# Substitutions in a minibinder against a MerR family regulator

A lone tryptophan, on a helix near the N terminus, marked the binding site on the target, a MerR family transcriptional regulator from Methylophilaceae. Acidic residues and a histidine-bearing loop flanked it. The binder was a helical miniprotein of 91 residues. All structures and binding effects described here were computed, not measured.

Target sequence: MNIDFTELVWLDKHHEVSLDELAELSGLAEEDLRHLVDSGALIPTNPDEERLHFSGHCVVSIRTLSRLKQDFELEPNAFALTLVFLERIRTLESKLRAVNPGSSE

Starting binder sequence: SEIERLFRRAREEIIREFRRRGKSEEALREALRALDEFRELGREYRRLLEDPGSSVEERNAVSLRMRRFAREKAAEGVLSEETFRRVMDEL

The predicted pose of the binder on its target:
């Protein structure tokens, strides 16, 4: 895959990545990603298929989770909760940008 | 259509912004030409998104072309990445 990180930061909501691509781009191991899927914290776009895909929007949140896991030695159960919060923060920031265009990225 | 309204709004905003900033007519024409090219890519992307037969790979390829186009035009000083991002977010 030839996507750099800056392209991932503003990938549109329709762009999709596979599990192995998400692991590569985020730095979080595939087994950790599968745990997040199994727990319901990470939701694939195609949950009933063998080769799972994910919205490109989640890459930034998963990279942040990967960093936090490293820095704080998070337990697996904390992964899911942390990701839920990270996704909520991203959603709120997006809503804030819609109200105040140009104030933040 | 919804995509045509989106690009019409973007066009009007570019015209207003360039005129407010005193940009030359040549700079404005170049910016509008870039938006028209981006619109053609956006129409292709929307068509694929609405086509149940399209593959993830096909859709992702167009998405990446649009983002790389936007970065190229921003690097050339034609239009800002922000302008393209706003349009992309509404597709």

Each round altered the working design, the best binder up to that point, and was judged against it.

## Round 1: V56R and L91F

V56R with L91F was evaluated for its effect on binding, and the prediction was unfavorable. V56, on binder helix 3, had rested against target E16, while the backbone of the terminal L91 hydrogen-bonded to target H14. Both replacements were bulkier, but the variant could not be placed reliably, leaving the cause unresolved.

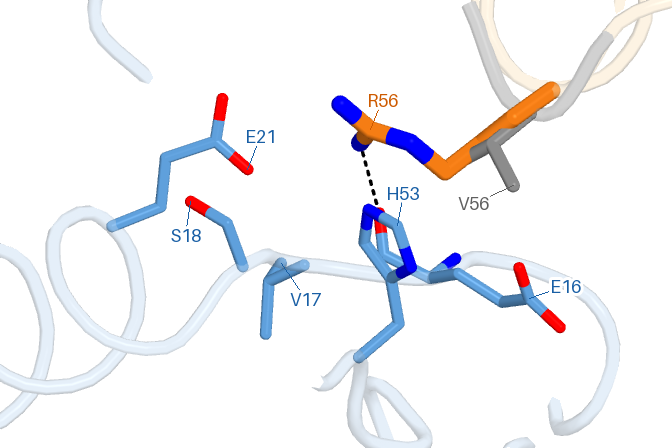
V56R near target E16, V17, S18, E21 and H53, with the old side chain gray, the new one orange and target residues blue. Here and below, any dashes link polar atoms that lie close in one sampled model; the text counts only contacts that most of the models share.

## Round 2: L64R and R67L

L64R with R67L seemed to enhance predicted affinity greatly. On helix 3, L64 had packed against target I3 and H15; R64 kept the I3 contact and formed a salt bridge with target E7. R67 had touched target W10 and hydrogen-bonded to its backbone, whereas L67 lay against target E7, W10 and L11.

The exchange plausibly matched a positive charge to an acid and a nonpolar side chain to a hydrophobic patch, although neither substitution was tested alone. The binder also shifted: V56 reached target H53 and S63 engaged target H14, while Y45 lost target D12 and L49 lost target H14. This variant became the working design.

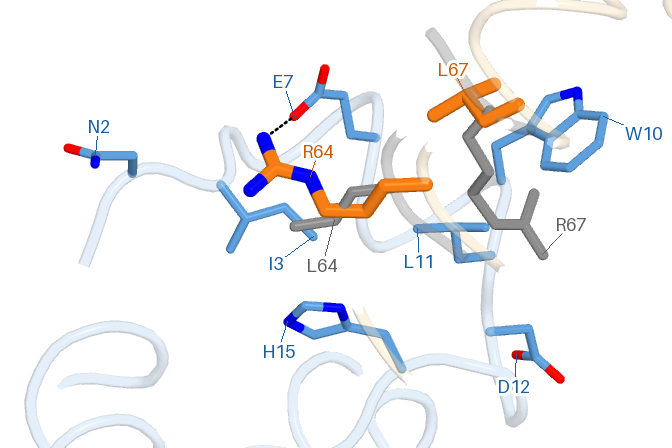
L64R and R67L with target N2, I3, E7, W10, L11, D12 and H15.

## Round 3: V56E and M88I

V56E with M88I made predicted binding much weaker. E56 still touched target E16 and H53, and I88, on helix 4, retained the methionine's contacts with target W10 and H14. Binder R85, however, lost a hydrogen bond to the backbone of target V9. That loss, or repulsion between E56 and target E16, may have contributed.

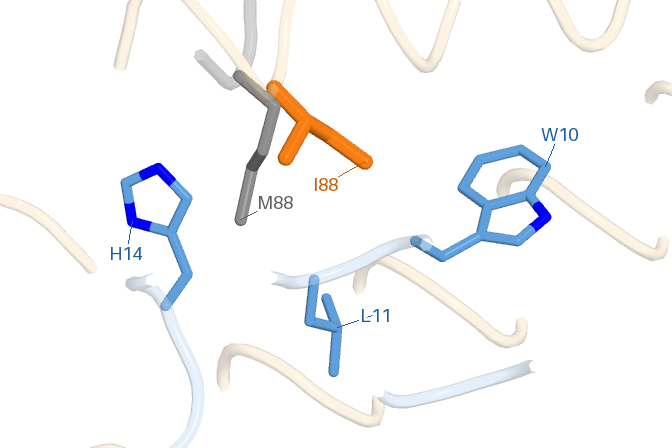
M88I beside target W10, L11 and H14.

## Round 4: N60E and R71K

N60E with R71K was assessed, and the computed call was strongly unfavorable. On helix 3, N60 had packed against target H15 and hydrogen-bonded to the backbone of target E16, while R71 only grazed target T6 and E7. No dependable complex emerged. Glutamate lacks asparagine's side-chain hydrogen-bond donor and would add negative charge near an acid, a possible explanation.

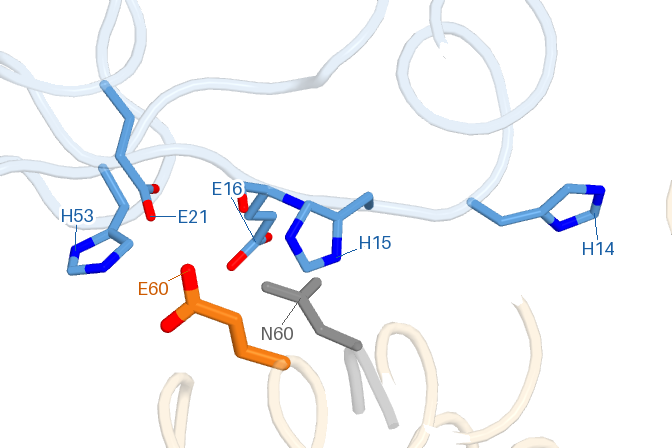
N60E with target H14, H15, E16, E21 and H53.

## Round 5: N60Y and F84L

N60Y with F84L appeared to diminish modelled affinity sharply. F84, on helix 4, had made only glancing contact with target W10. The variant's placement was uncertain, but a tyrosine ring may have been too large to reproduce the N60 hydrogen bond to the target backbone.

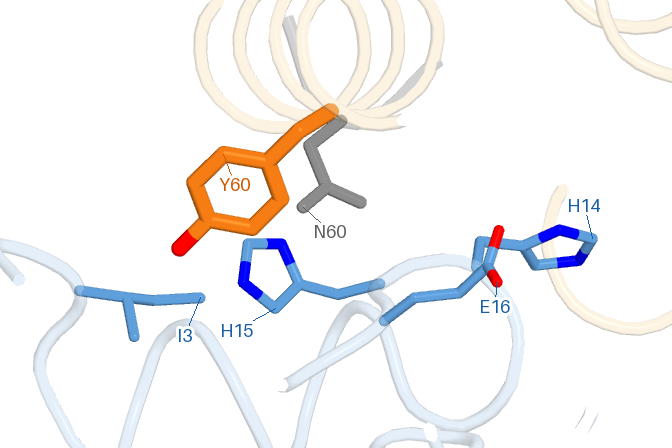
N60Y, laid onto the earlier design's pose, with target I3, H14, H15 and E16.

## Round 6: N60E and F84L

N60E with F84L made computed binding far weaker, and no trustworthy contacts could be read. Each substitution had now fared poorly with two different partners. Disruption of the N60 contacts with target H15 and E16 was the simplest common explanation, though F84L could also have contributed.

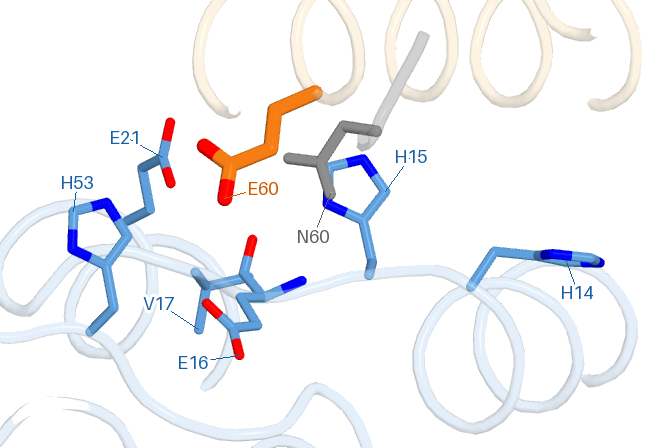
N60E among target H14, H15, E16, V17, E21 and H53.

## Round 7: E81I and L91T

E81I with L91T was evaluated, and the predicted effect was highly unfavorable. E81, on helix 4, had both packed against and hydrogen-bonded to target W10, whereas L91 now only brushed target H14. The new arrangement was unresolved, but an isoleucine side chain cannot hydrogen-bond and may have deprived the tryptophan of a polar partner.

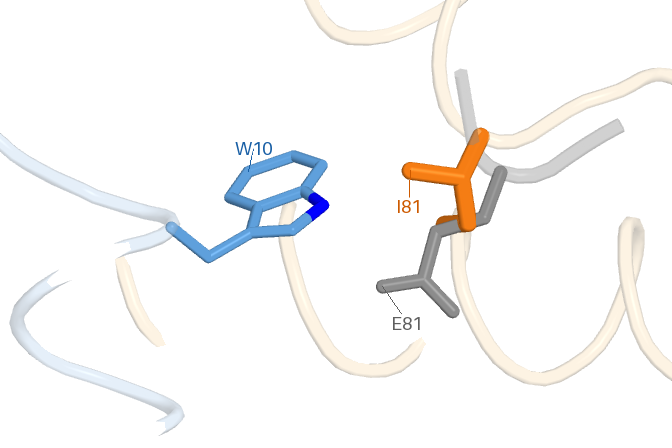
E81I, superimposed on the earlier design's pose, beside target W10.

## Round 8: R64K and R85Y

R64K with R85Y seemed to reduce predicted affinity severely. K64 gave up the arginine's contacts with target I3 and E7 and found no stable replacement. On helix 4, R85 had lain against target W10 and hydrogen-bonded to the backbone at V9 and W10; Y85 touched target L11 instead. Binder E81 also lost its hold on W10, suggesting that a looser grip on the tryptophan contributed.

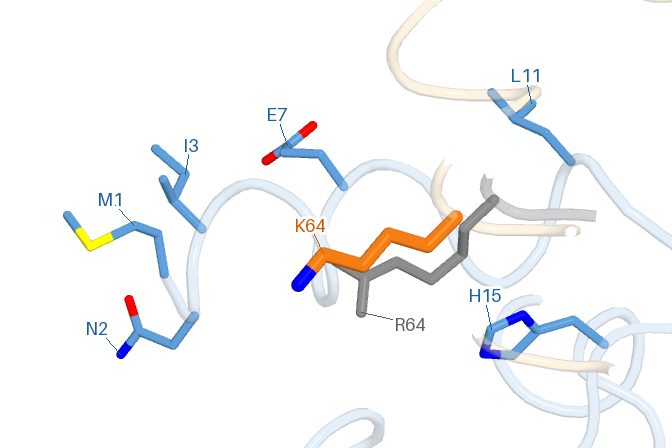
R64K with target M1, N2, I3, E7, L11 and H15.

## Round 9: R59E and L91V

R59E with L91V made modelled binding much weaker. R59, on helix 3, had formed a salt bridge with target E16, while L91 scarcely reached target H14. Placing one acid opposite another may have caused repulsion, but no reliable structure was available to support this.

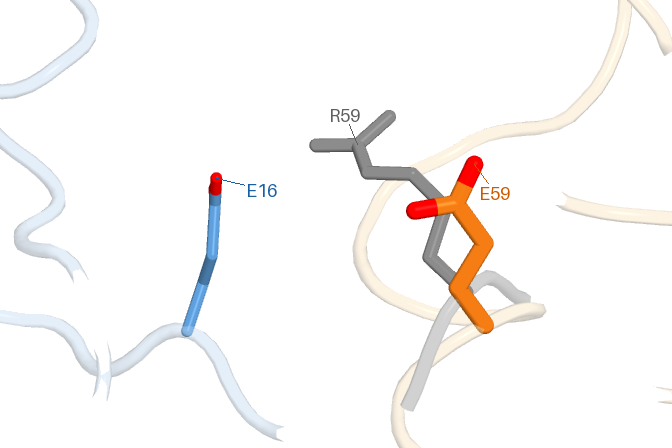
R59E beside target E16.

## Round 10: N60E and S63I

N60E with S63I was examined, and the prediction was strongly unfavorable. S63, one helical turn from N60, had touched target H14 and hydrogen-bonded to its backbone. The binding mode became uncertain, perhaps because two neighboring links to the target backbone were disturbed at once.

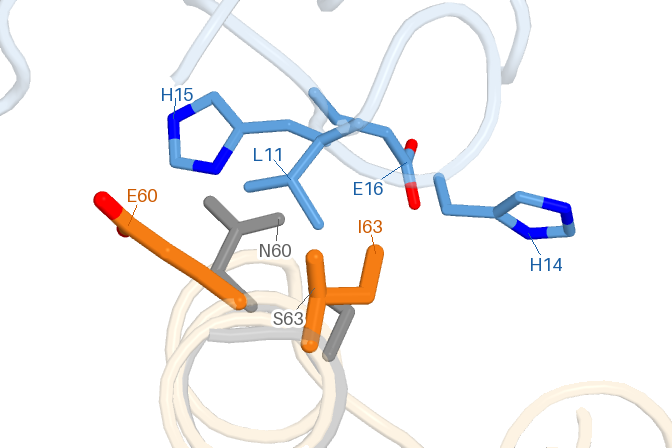
N60E and S63I, laid onto the earlier design's pose, with target L11, H14, H15 and E16.

## Round 11: R86E and M88W

R86E with M88W appeared to diminish computed affinity. On helix 4, R86 had skimmed target P101, and E86 made no lasting contact. W88 kept the methionine's contacts with target W10 and H14, adding packing against L11 and hydrogen bonds to the target backbone at W10 and L11. These richer contacts did not explain the decline; the extra negative charge facing an acidic target was one possible cost.

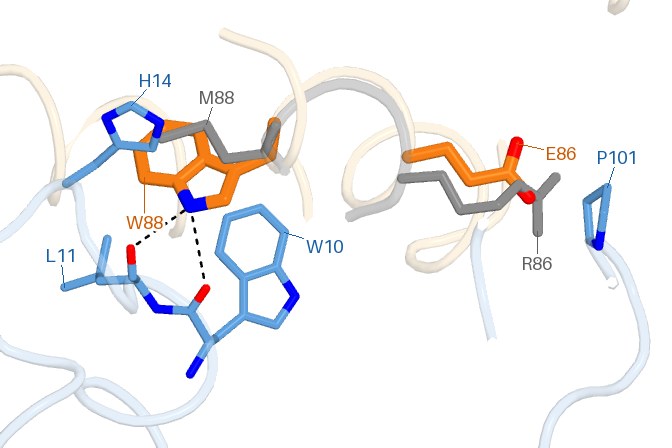
R86E and M88W with target W10, L11, H14 and P101.

## Round 12: A70L and D89E

A70L with D89E made predicted binding far weaker. A70, on helix 3, had sat against target W10, and D89, on helix 4, had hydrogen-bonded through its own backbone to target K13. The variant had no well-defined placement. Because glutamate preserves both charge and backbone, crowding of the tryptophan by leucine seemed the likelier cause.

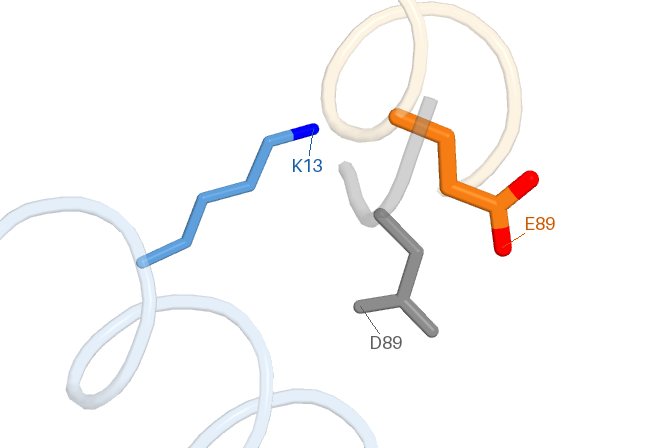
D89E beside target K13.

## Round 13: Y45Q and N60F

Y45Q with N60F was evaluated, and the computed verdict was highly unfavorable. Y45, on helix 2, had rested against target H14 and hydrogen-bonded to it. New contacts could not be assigned, but the pair removed an aromatic partner for that histidine and the amide that bonded to target E16, and either loss could have mattered.

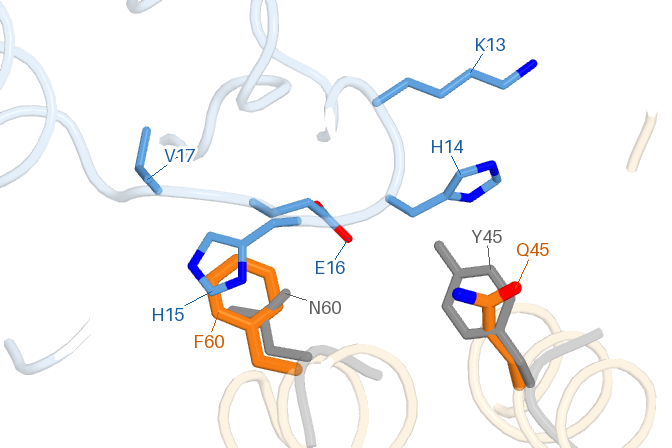
Y45Q and N60F, overlaid on the earlier design's pose, with target K13, H14, H15, E16 and V17.

## Round 14: N60Q and L67I

N60Q with L67I seemed to lower predicted affinity greatly, and no credible complex was obtained. Both substitutions preserved chemistry while changing shape. Glutamine may have been too long for the backbone bond to target E16, or the earlier branching of isoleucine may have fitted poorly against target W10 and L11.

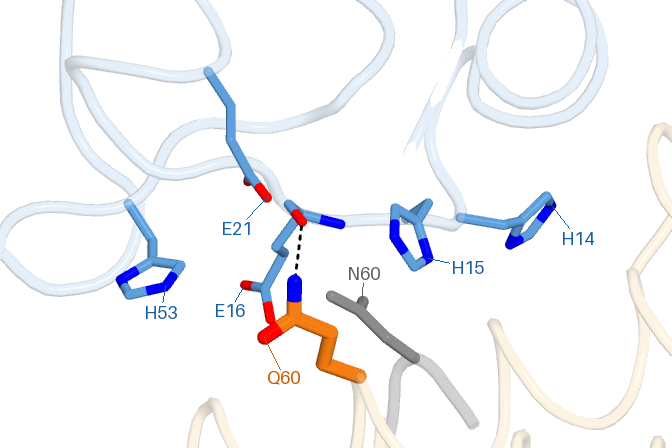
N60Q with target H14, H15, E16, E21 and H53.

## Round 15: R59N and R64K

R59N with R64K made predicted binding stronger. N59 lost the salt bridge to target E16 and had no persistent contact. K64 exchanged the contacts with target I3 and E7 for a hydrogen bond to the backbone of target N2. With salt bridges lost, the contacts did not readily explain the gain. R64K had also appeared in round 8, suggesting that the earlier decline owed more to R85Y or to that pairing. Both substitutions entered the working design.

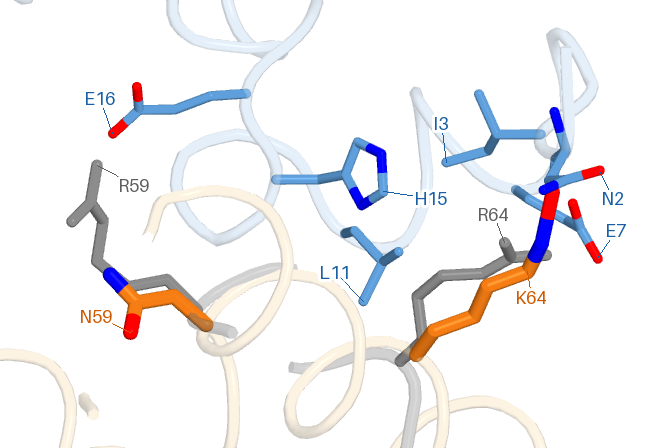
R59N and R64K with target N2, I3, E7, L11, H15 and E16.

## Round 16: Y45S and N60T

Y45S with N60T was assessed, and the modelled effect was strongly unfavorable. The variant could not be positioned with confidence. Although both new side chains could hydrogen-bond, S45 may have been too short to reach target H14, and T60 poorly shaped to reach the backbone of target E16.

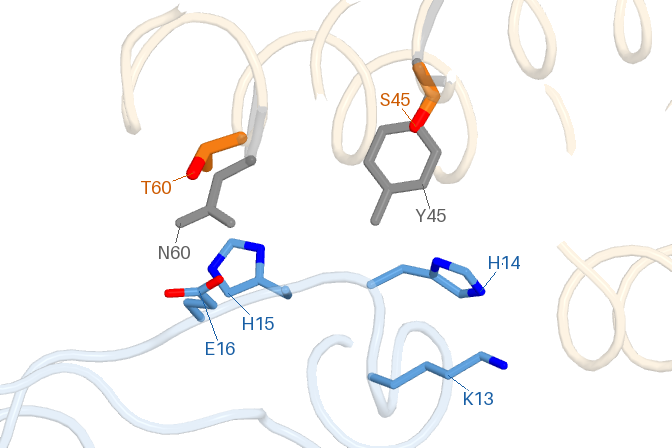
Y45S and N60T, laid onto the earlier design's pose, with target K13, H14, H15 and E16.

## The final design and what the target favored

The best design came from round 15 and carried R59N, L64K and R67L relative to the start. It was predicted to bind far better than the starting design, with a confidently modelled interface.

Final binder sequence: SEIERLFRRAREEIIREFRRRGKSEEALREALRALDEFRELGREYRRLLEDPGSSVEENNAVSKRMLRFAREKAAEGVLSEETFRRVMDEL

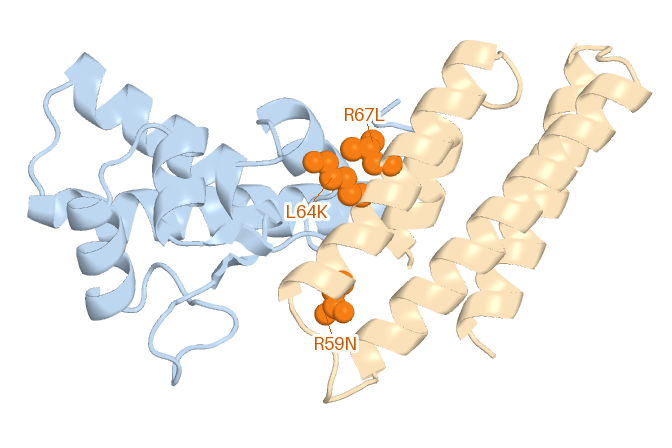
The final complex, with the target pale blue, the binder pale orange and side chains that differ from the start as orange spheres.

The predictions favored enclosing target W10 with mixed chemistry: nonpolar L67 and M88, a small A70, and hydrogen bonds from E81 and R85. Along the target's H14 to E16 stretch, they favored aromatic Y45, compact nonpolar V56, and short polar N60 and S63 bonded to the target backbone. Lysine at binder position 64 was favored together with a neutral asparagine at 59, so the salt bridges to target E7 and E16 appeared dispensable.

The predictions argued against acidic residues facing target E16, added bulk beside target W10, and replacing binder N60, since every variant lacking that asparagine fared far worse. Because substitutions always came in pairs, these preferences at single positions remained inferences.